# Nanobody mutations against a MazG domain

The target is the NTP pyrophosphohydrolase MazG putative catalytic core domain-containing protein from a Gammaproteobacteria bacterium.

Target sequence: MTFAKEWKTVQAKIHKNAVDRGFWDNERNEGELIALIHSELSEGLEALRKDLDDDKVPEFKGIEAELADAVIRIMDYAEGYNYRVVEAIEAKMAMNKTRERMHGKKF

Starting nanobody, numbered sequentially like the target: QVQLVESGGGLVQAGGSLRLSCAASRRTDDILRMAWFRQAPGKEREFVAKINIYTSHATYGDSVKGRFTISRDNAEYLVYLQMDSLKPEDTAVYYCAAEVFDENSDDPYIEMYWGQGTQVTVSS

Here is the predicted structure of the unmutated complex.
Amino acid sequence: MTFAKEWKTVQAKIHKNAVDRGFWDNERNEGELIALIHSELSEGLEALRKDLDDDKVPEFKGIEAELADAVIRIMDYAEGYNYRVVEAIEAKMAMNKTRERMHGKKF
Amino acid sequence: QVQLVESGGGLVQAGGSLRLSCAASRRTDDILRMAWFRQAPGKEREFVAKINIYTSHATYGDSVKGRFTISRDNAEYLVYLQMDSLKPEDTAVYYCAAEVFDENSDDPYIEMYWGQGTQVTVSS
């Protein structure tokens, strides 16, 4: 089982759950979906500032849970809009591996 | 298993239109997406269009954007490909495909099912 195949399996599970819960009953706004991903990262920042554990899954730090929530939102969004996120991840990793140290990257 | 049946292919003059249909078997509720691909003689299979069954969001190949429209029947696993402004280079066998995921199976993974194809010929 390849990384991409496993990622797509998890992505499909996440999306079916979101559909079952009614989040896709109406047309979505892509700007809103992006903003909701940002909101999870902002909650992660707050968890770092306050050194919080997660209320619902206390075996994880708050930042760990919020990063997971952000990834879950990315996967749901990608499935709903047919975006090839895992393929892009693999392509970007391959590209970055071949870049010259410090000369091919400004930031 | 999912069975896919294409229909609507045929011969049409350049500039004309055709509408293809694909019906999926009624025995599965686990279709994530339905899609159209095409293959011209001597060429590799080319992505044409896909539609997310849950959201109805459609994505198109660059060569058909603005000319082709994929849609679905709300009541059934039935999708259409409306092909307008047809060109001789659109001549190909058109295949319907379905991406299927049964999360409740013992081995849950995404599988791809294919129809037998329907010929579209666009004369100049």

All structures and binding outcomes here are computer predictions rather than measurements.

## Round 1

Q: Against the starting design, is the Asn52Gln, Phe101Leu variant predicted to be better, worse or tied?

A: Better, so both mutations carry forward. In CDR2, Asn52 hydrogen-bonds to the backbone of target Glu79; the longer Gln52 also bonds to Glu79 and reaches target Asn82. In CDR3, Phe101 lies along target Thr9, Ala12, Lys13 and Lys16, while the smaller Leu101 keeps only Lys13. Binder Tyr54 shifts from target Lys16 to His15, and binder His57 and Ile110 gain target Asn82 and Thr9, respectively. A closer overall fit may explain the gain.

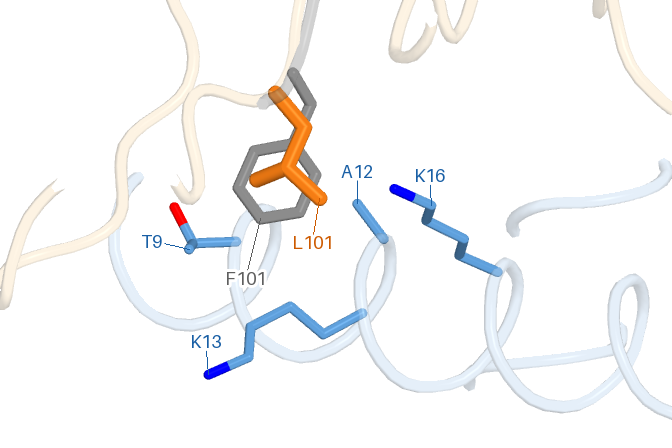
Phe101Leu beside target Thr9, Ala12, Lys13 and Lys16, with the old side chain gray, the new one orange and target residues blue. Each close-up shows one of several predicted models, with close polar atoms joined by dashes; only those that persist from model to model count as bonds in the text.

## Round 2

Q: What would you expect Arg33Gln with Tyr54Ala to do to binding?

A: Probably weaken it greatly; the variant has no reliable modelled placement. Arg33 in CDR1 forms a salt bridge with target Glu79 and a hydrogen bond to target Asn82, and Tyr54 in CDR2 rests against target His15 and Val19. Glutamine lacks the charge and alanine the ring, so either loss could be responsible.

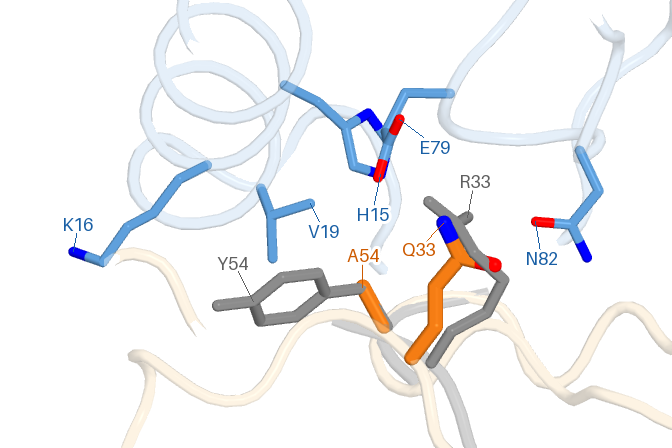
Tyr54Ala and Arg33Gln with target His15, Val19, Glu79 and Asn82.

## Round 3

Q: True or false: the Thr55Asp, Leu101Arg variant is predicted to outperform the best design so far.

A: False, it is predicted to underperform badly, and its position on the target is uncertain. Thr55 in CDR2 nestles against target Trp24 and Gly80 and hydrogen-bonds to the Gly80 backbone, a snug spot that may not suit a charge. Arginine at 101 would bring positive charge close to target Lys13, which leucine touches.

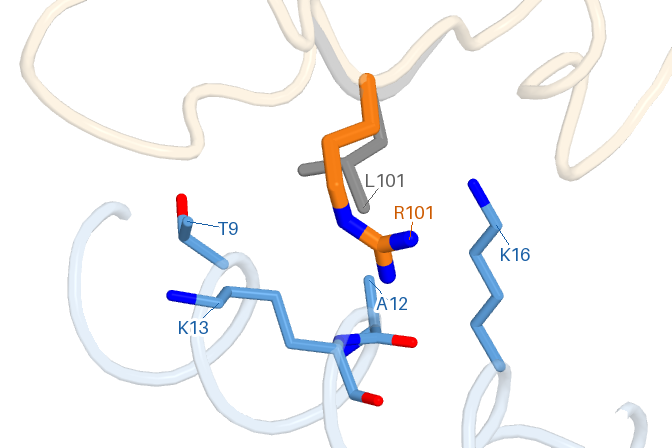
Leu101Arg, laid onto the earlier design's pose, with target Ala12, Lys13 and Lys16.

## Round 4

Q: How does Arg33Leu with Ile110Leu look for binding?

A: Poor; predicted binding deteriorates sharply, with no dependable docking. Leucine cannot reproduce Arg33's bonds to target Glu79 and Asn82. Ile110 in CDR3 sits against target Lys8 and Thr9, and leucine changes only its branching. The lost charge seems the likelier cause, though the pair leaves that open.

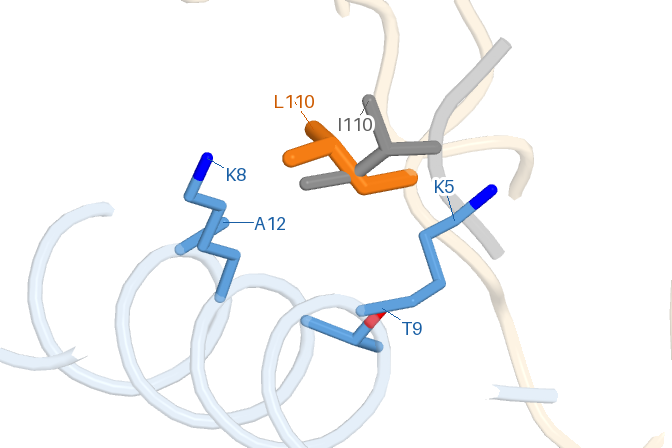
Ile110Leu with target Lys5, Lys8, Thr9 and Ala12.

## Round 5

Q: Is the Thr55Pro, Thr59Ile variant predicted to be better, worse or tied?

A: Far worse, and no trustworthy complex emerges. Both mutations remove a CDR2 hydroxyl. Thr55 hydrogen-bonds to the backbone of target Gly80, and Thr59 to target Asn82. Neither new side chain can make such bonds, and proline may also distort the loop.

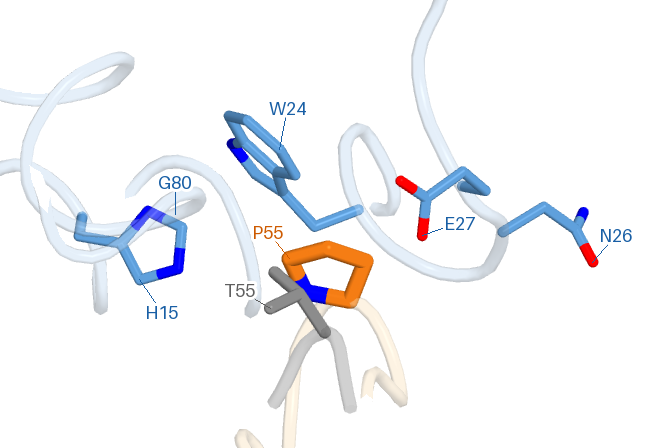
Thr55Pro with target His15, Trp24 and Gly80.

## Round 6

Q: What do you expect Arg33Tyr with Leu101Phe to do to binding strength?

A: Probably weaken it severely, leaving the binding mode unresolved. Phenylalanine replaces the leucine next to target Lys13, but the starting design accommodates it there. Suspicion therefore falls more on Tyr33, which cannot form arginine's salt bridge with target Glu79.

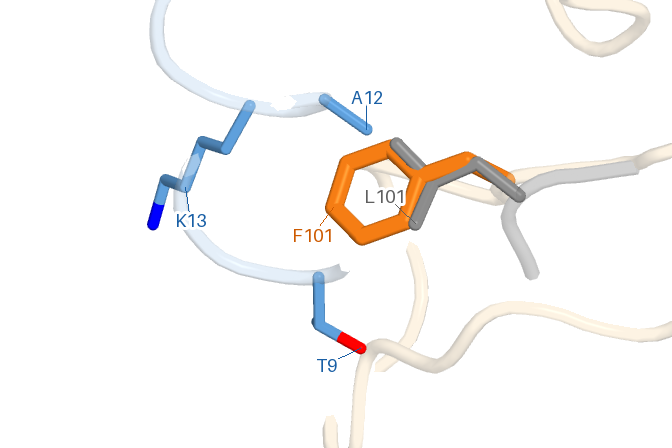
Leu101Phe with target Thr9, Ala12 and Lys13.

## Round 7

Q: True or false: the Gln52Ser, Thr59Lys variant is expected to beat the best design so far.

A: False, it is expected to bind less well. The short Ser52 loses glutamine's hydrogen bond to target Glu79 and only grazes target Gly80 and Asn82. Lys59 still touches Asn82 but lacks threonine's hydrogen bond, and binder His57 no longer leans against that residue. The thinner polar network plausibly explains the decline.

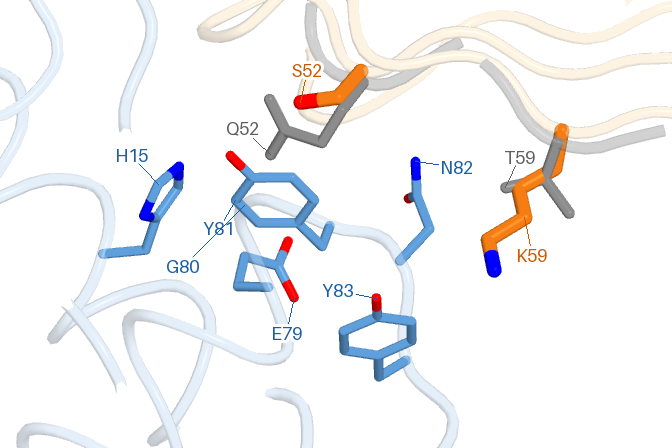
Gln52Ser and Thr59Lys with target Glu79, Gly80 and Asn82.

## Round 8

Q: How does Thr28Asp with His57Arg look for binding?

A: Poor; predicted binding deteriorates. Position 28 in CDR1 makes no lasting target contact either way. In CDR2, Arg57 keeps histidine's contact with target Tyr81 and its backbone hydrogen bond to target Asn82, but loses the bond to the Tyr81 backbone and the close fit against Asn82. Those losses need not be the cause; a long, charged side chain may simply suit this spot less.

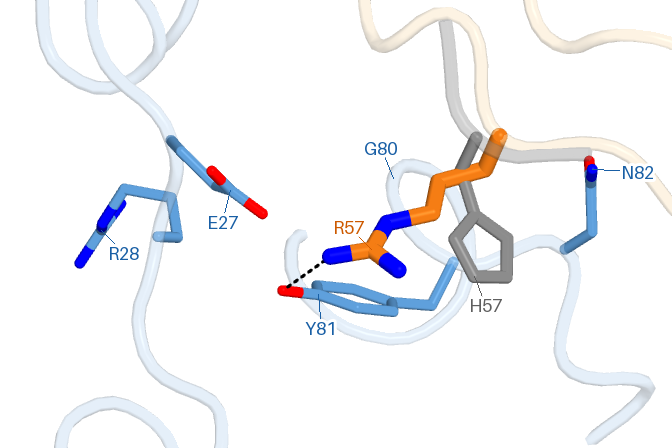
His57Arg with target Gly80, Tyr81 and Asn82.

## Round 9

Q: Is the His57Tyr, Glu103Leu variant predicted to be better, worse or tied?

A: Roughly tied, so neither mutation is kept. Tyr57 retains and loses the same contacts with target Tyr81 and Asn82 as arginine, which suggests histidine's extra bond is dispensable. In CDR3, Leu103 gives up glutamate's salt bridge with target Lys16 and just brushes target Lys13. A new salt bridge from binder Glu111 to target Lys5 may compensate.

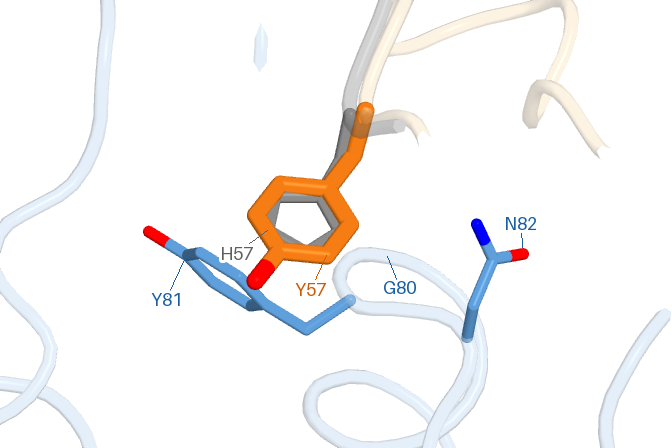
His57Tyr with target Gly80, Tyr81 and Asn82.

## Round 10

Q: What would you expect from Arg33Tyr with Tyr54Phe?

A: Probably much weaker binding, with no convincing placement on the target. Phe54 keeps the ring that meets target His15 and Val19 and drops only the hydroxyl. Tyr33 again removes the charge that pairs with target Glu79. Since Arg33Tyr also appears in round 6's large decline, this says little about the hydroxyl.

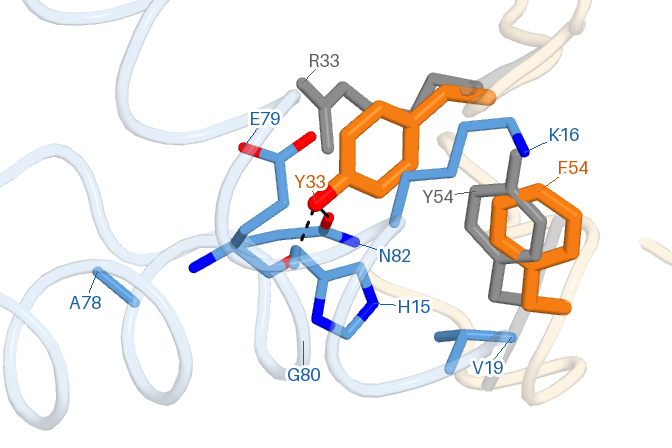
Tyr54Phe and Arg33Tyr with target His15, Val19, Glu79 and Asn82.

## Round 11

Q: True or false: the Leu32Gln, Gln52Asn variant is predicted to outperform the best design so far.

A: False, the two are predicted to be about level, and nothing carries forward. In CDR1, Gln32 touches target Ala12 as leucine does. Asn52 loses target Asn82 but hydrogen-bonds to target His15 and the Glu79 backbone, so either amide seems workable here. Binder Ile110 gains a backbone hydrogen bond to target Thr9, while binder Thr55 sits less snugly against target Gly80.

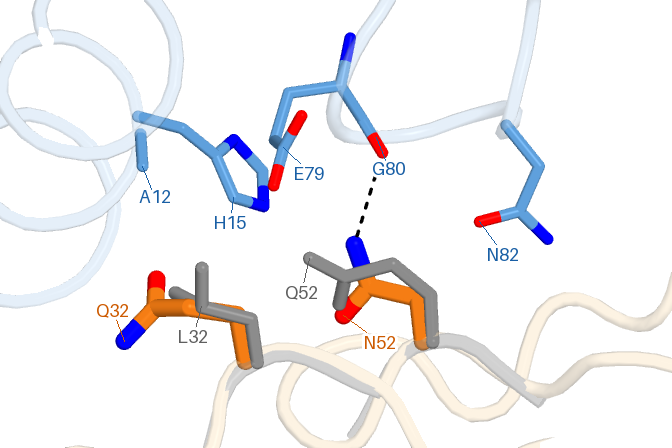
Gln52Asn and Leu32Gln with target Ala12, His15, Glu79 and Asn82.

## Round 12

Q: How does Leu32Tyr with His57Val look for binding?

A: Promising: predicted binding improves greatly, and both mutations join the best design so far. The larger Tyr32 keeps target Ala12 and extends to target Glu79. Val57 loses histidine's extra contacts but still meets target Tyr81 and bonds to target Asn82 through its backbone. Binder Ile110 also gains target Lys5. The ring may fill spare room, and compact valine may suit the CDR2 strand, but their contributions cannot be separated.

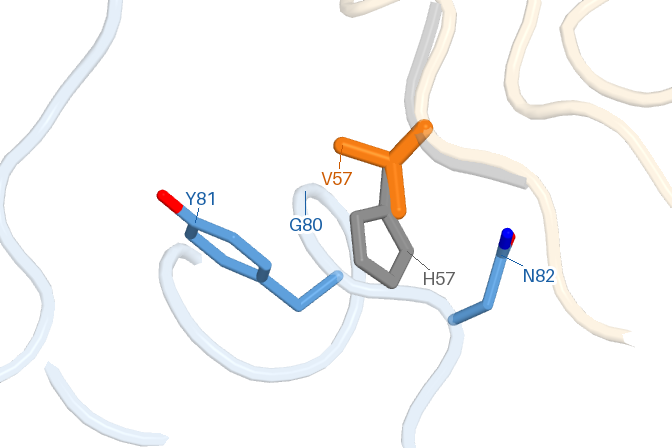
His57Val with target Gly80, Tyr81 and Asn82.

## Round 13

Q: Is the Tyr54Leu, Leu101Lys variant predicted to be better, worse or tied?

A: Far worse, with the nanobody's position left in doubt. Leu54 removes the aromatic ring that lies against target Val19. Lys101 replaces a nonpolar contact with target Ala12 and Lys13 by a positive charge beside a lysine-rich helix. As with arginine in round 3, repulsion is a plausible contributor.

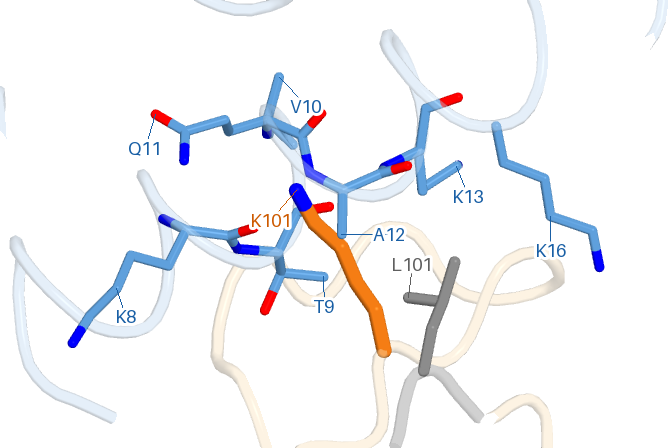
Leu101Lys, laid onto the earlier design's pose, with target Ala12, Lys13 and Lys16.

## Round 14

Q: What would you expect Asp30Ser with Tyr109Thr to do to binding, if anything?

A: Probably little or nothing, and the pair is not kept. Ser30 in CDR1 loses aspartate's salt bridge with target Lys16 and makes no lasting contact. In CDR3, Tyr109 only skims target Met1 and Thr9; threonine does likewise and also skims target Lys5. Either both changes matter little or they offset each other.

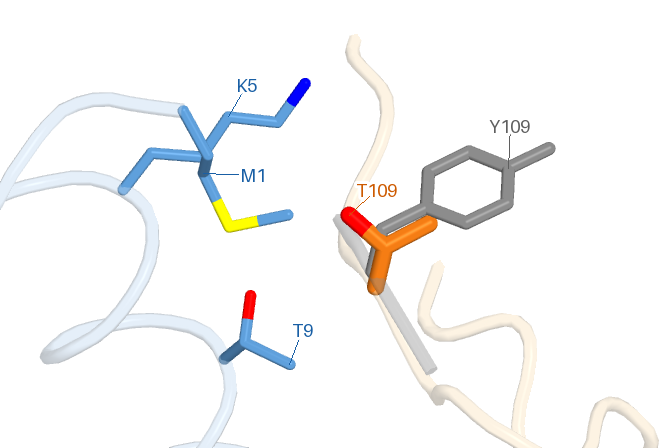
Tyr109Thr with target Met1, Lys5 and Thr9.

## Round 15

Q: True or false: the Tyr109Thr, Glu111Asp variant is expected to outdo the best design so far.

A: False, they are expected to be about even, so the design stays as it is. Thr109 again makes glancing contact with target Met1, Lys5 and Thr9. Glu111 in CDR3 has no steady partner in this design, and the shorter Asp111 keeps the charge while just reaching target Lys5. Such light contacts fit an unchanged prediction.

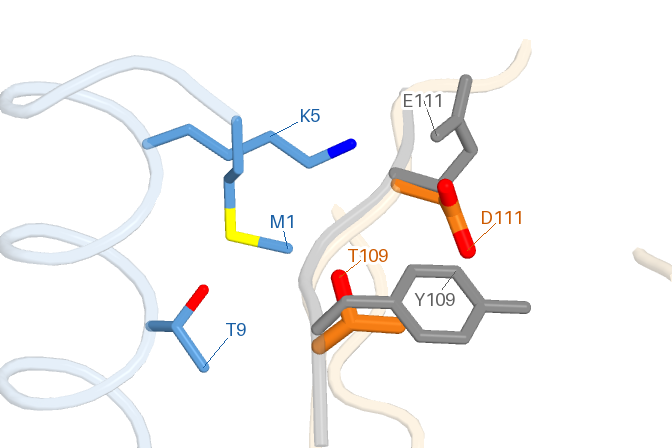
Tyr109Thr and Glu111Asp with target Met1, Lys5 and Thr9.

## Round 16

Q: How does Asp102Ile with Tyr109Thr look for binding?

A: Promising: predicted binding improves, and both mutations carry forward. Thr109 makes the same faint contacts as before, and neither residue at 102 in CDR3 steadily touches the target, so the contacts do not explain the gain. The earlier ties with Thr109 hint that Ile102 helps, perhaps by shaping the loop, but it is never tested alone.

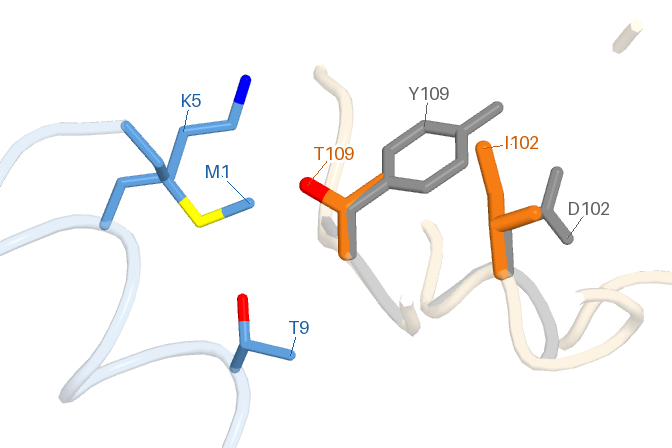
Tyr109Thr and Asp102Ile, with target Met1, Lys5 and Thr9 drawn.

## Round 17

Q: Is the Lys50Leu, Tyr54Arg variant predicted to be better, worse or tied?

A: Far worse, with no credible bound arrangement. Lys50 in CDR2 lies against target Asn82 and hydrogen-bonds to its backbone, a bond leucine's side chain cannot make. Arg54 replaces the ring on target His15 and Val19 with a positive charge near target Lys16. Either change could destabilize the interface.

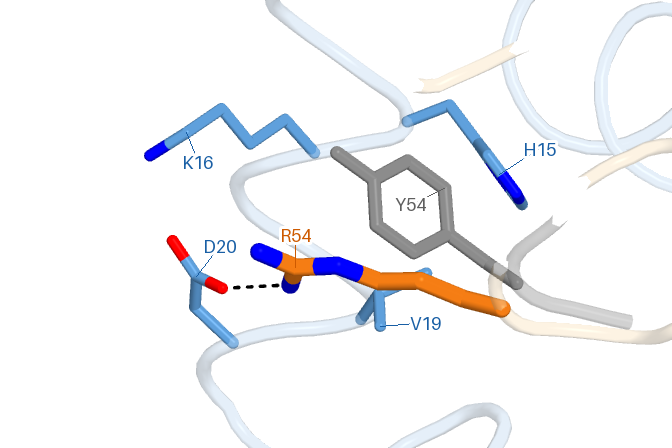
Tyr54Arg with target His15, Lys16, Val19 and Asp20.

## The final design and what the target wants

The best design overall comes from round 16. It carries Leu32Tyr, Asn52Gln, His57Val, Phe101Leu, Asp102Ile and Tyr109Thr, has a confidently modelled interface, and is predicted to bind far better than the start.

Final sequence: QVQLVESGGGLVQAGGSLRLSCAASRRTDDIYRMAWFRQAPGKEREFVAKIQIYTSVATYGDSVKGRFTISRDNAEYLVYLQMDSLKPEDTAVYYCAAEVLIENSDDPTIEMYWGQGTQVTVSS

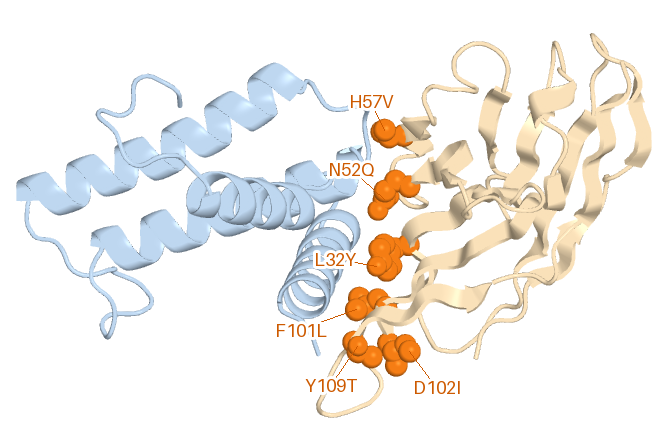
The final complex, with the target pale blue, the binder pale orange and side chains that differ from the start as orange spheres.

The predictions favor a polar grip on target Glu79 to Asn82. Binder Arg33 supplies a positive charge for Glu79, an amide at 52 bonds to the same residue, Thr55 bonds to the Gly80 backbone, and Lys50 and Thr59 hold Asn82. Every variant replacing Arg33, Lys50, Tyr54 or Thr55 is predicted to bind far worse, though each also carries another mutation.

Around that grip, they favor uncharged side chains that fit the surface: binder Tyr54 on target His15 and Val19, Tyr32 across target Ala12 and Glu79, compact Val57 on target Tyr81, and Leu101 and Ile110 along the helix from target Lys5 to Lys13. Binder Asp30 and Glu103 pair with target Lys16, and Glu111 with target Lys5, but each acid can change in a variant that ties. Ile102 with Thr109 is favored without a clear contact explanation.

The predictions argue against removing the charge at binder position 33, stripping hydrogen-bonding groups from 50, 52, 55 or 59, and placing positive charge at 54, 57 or 101.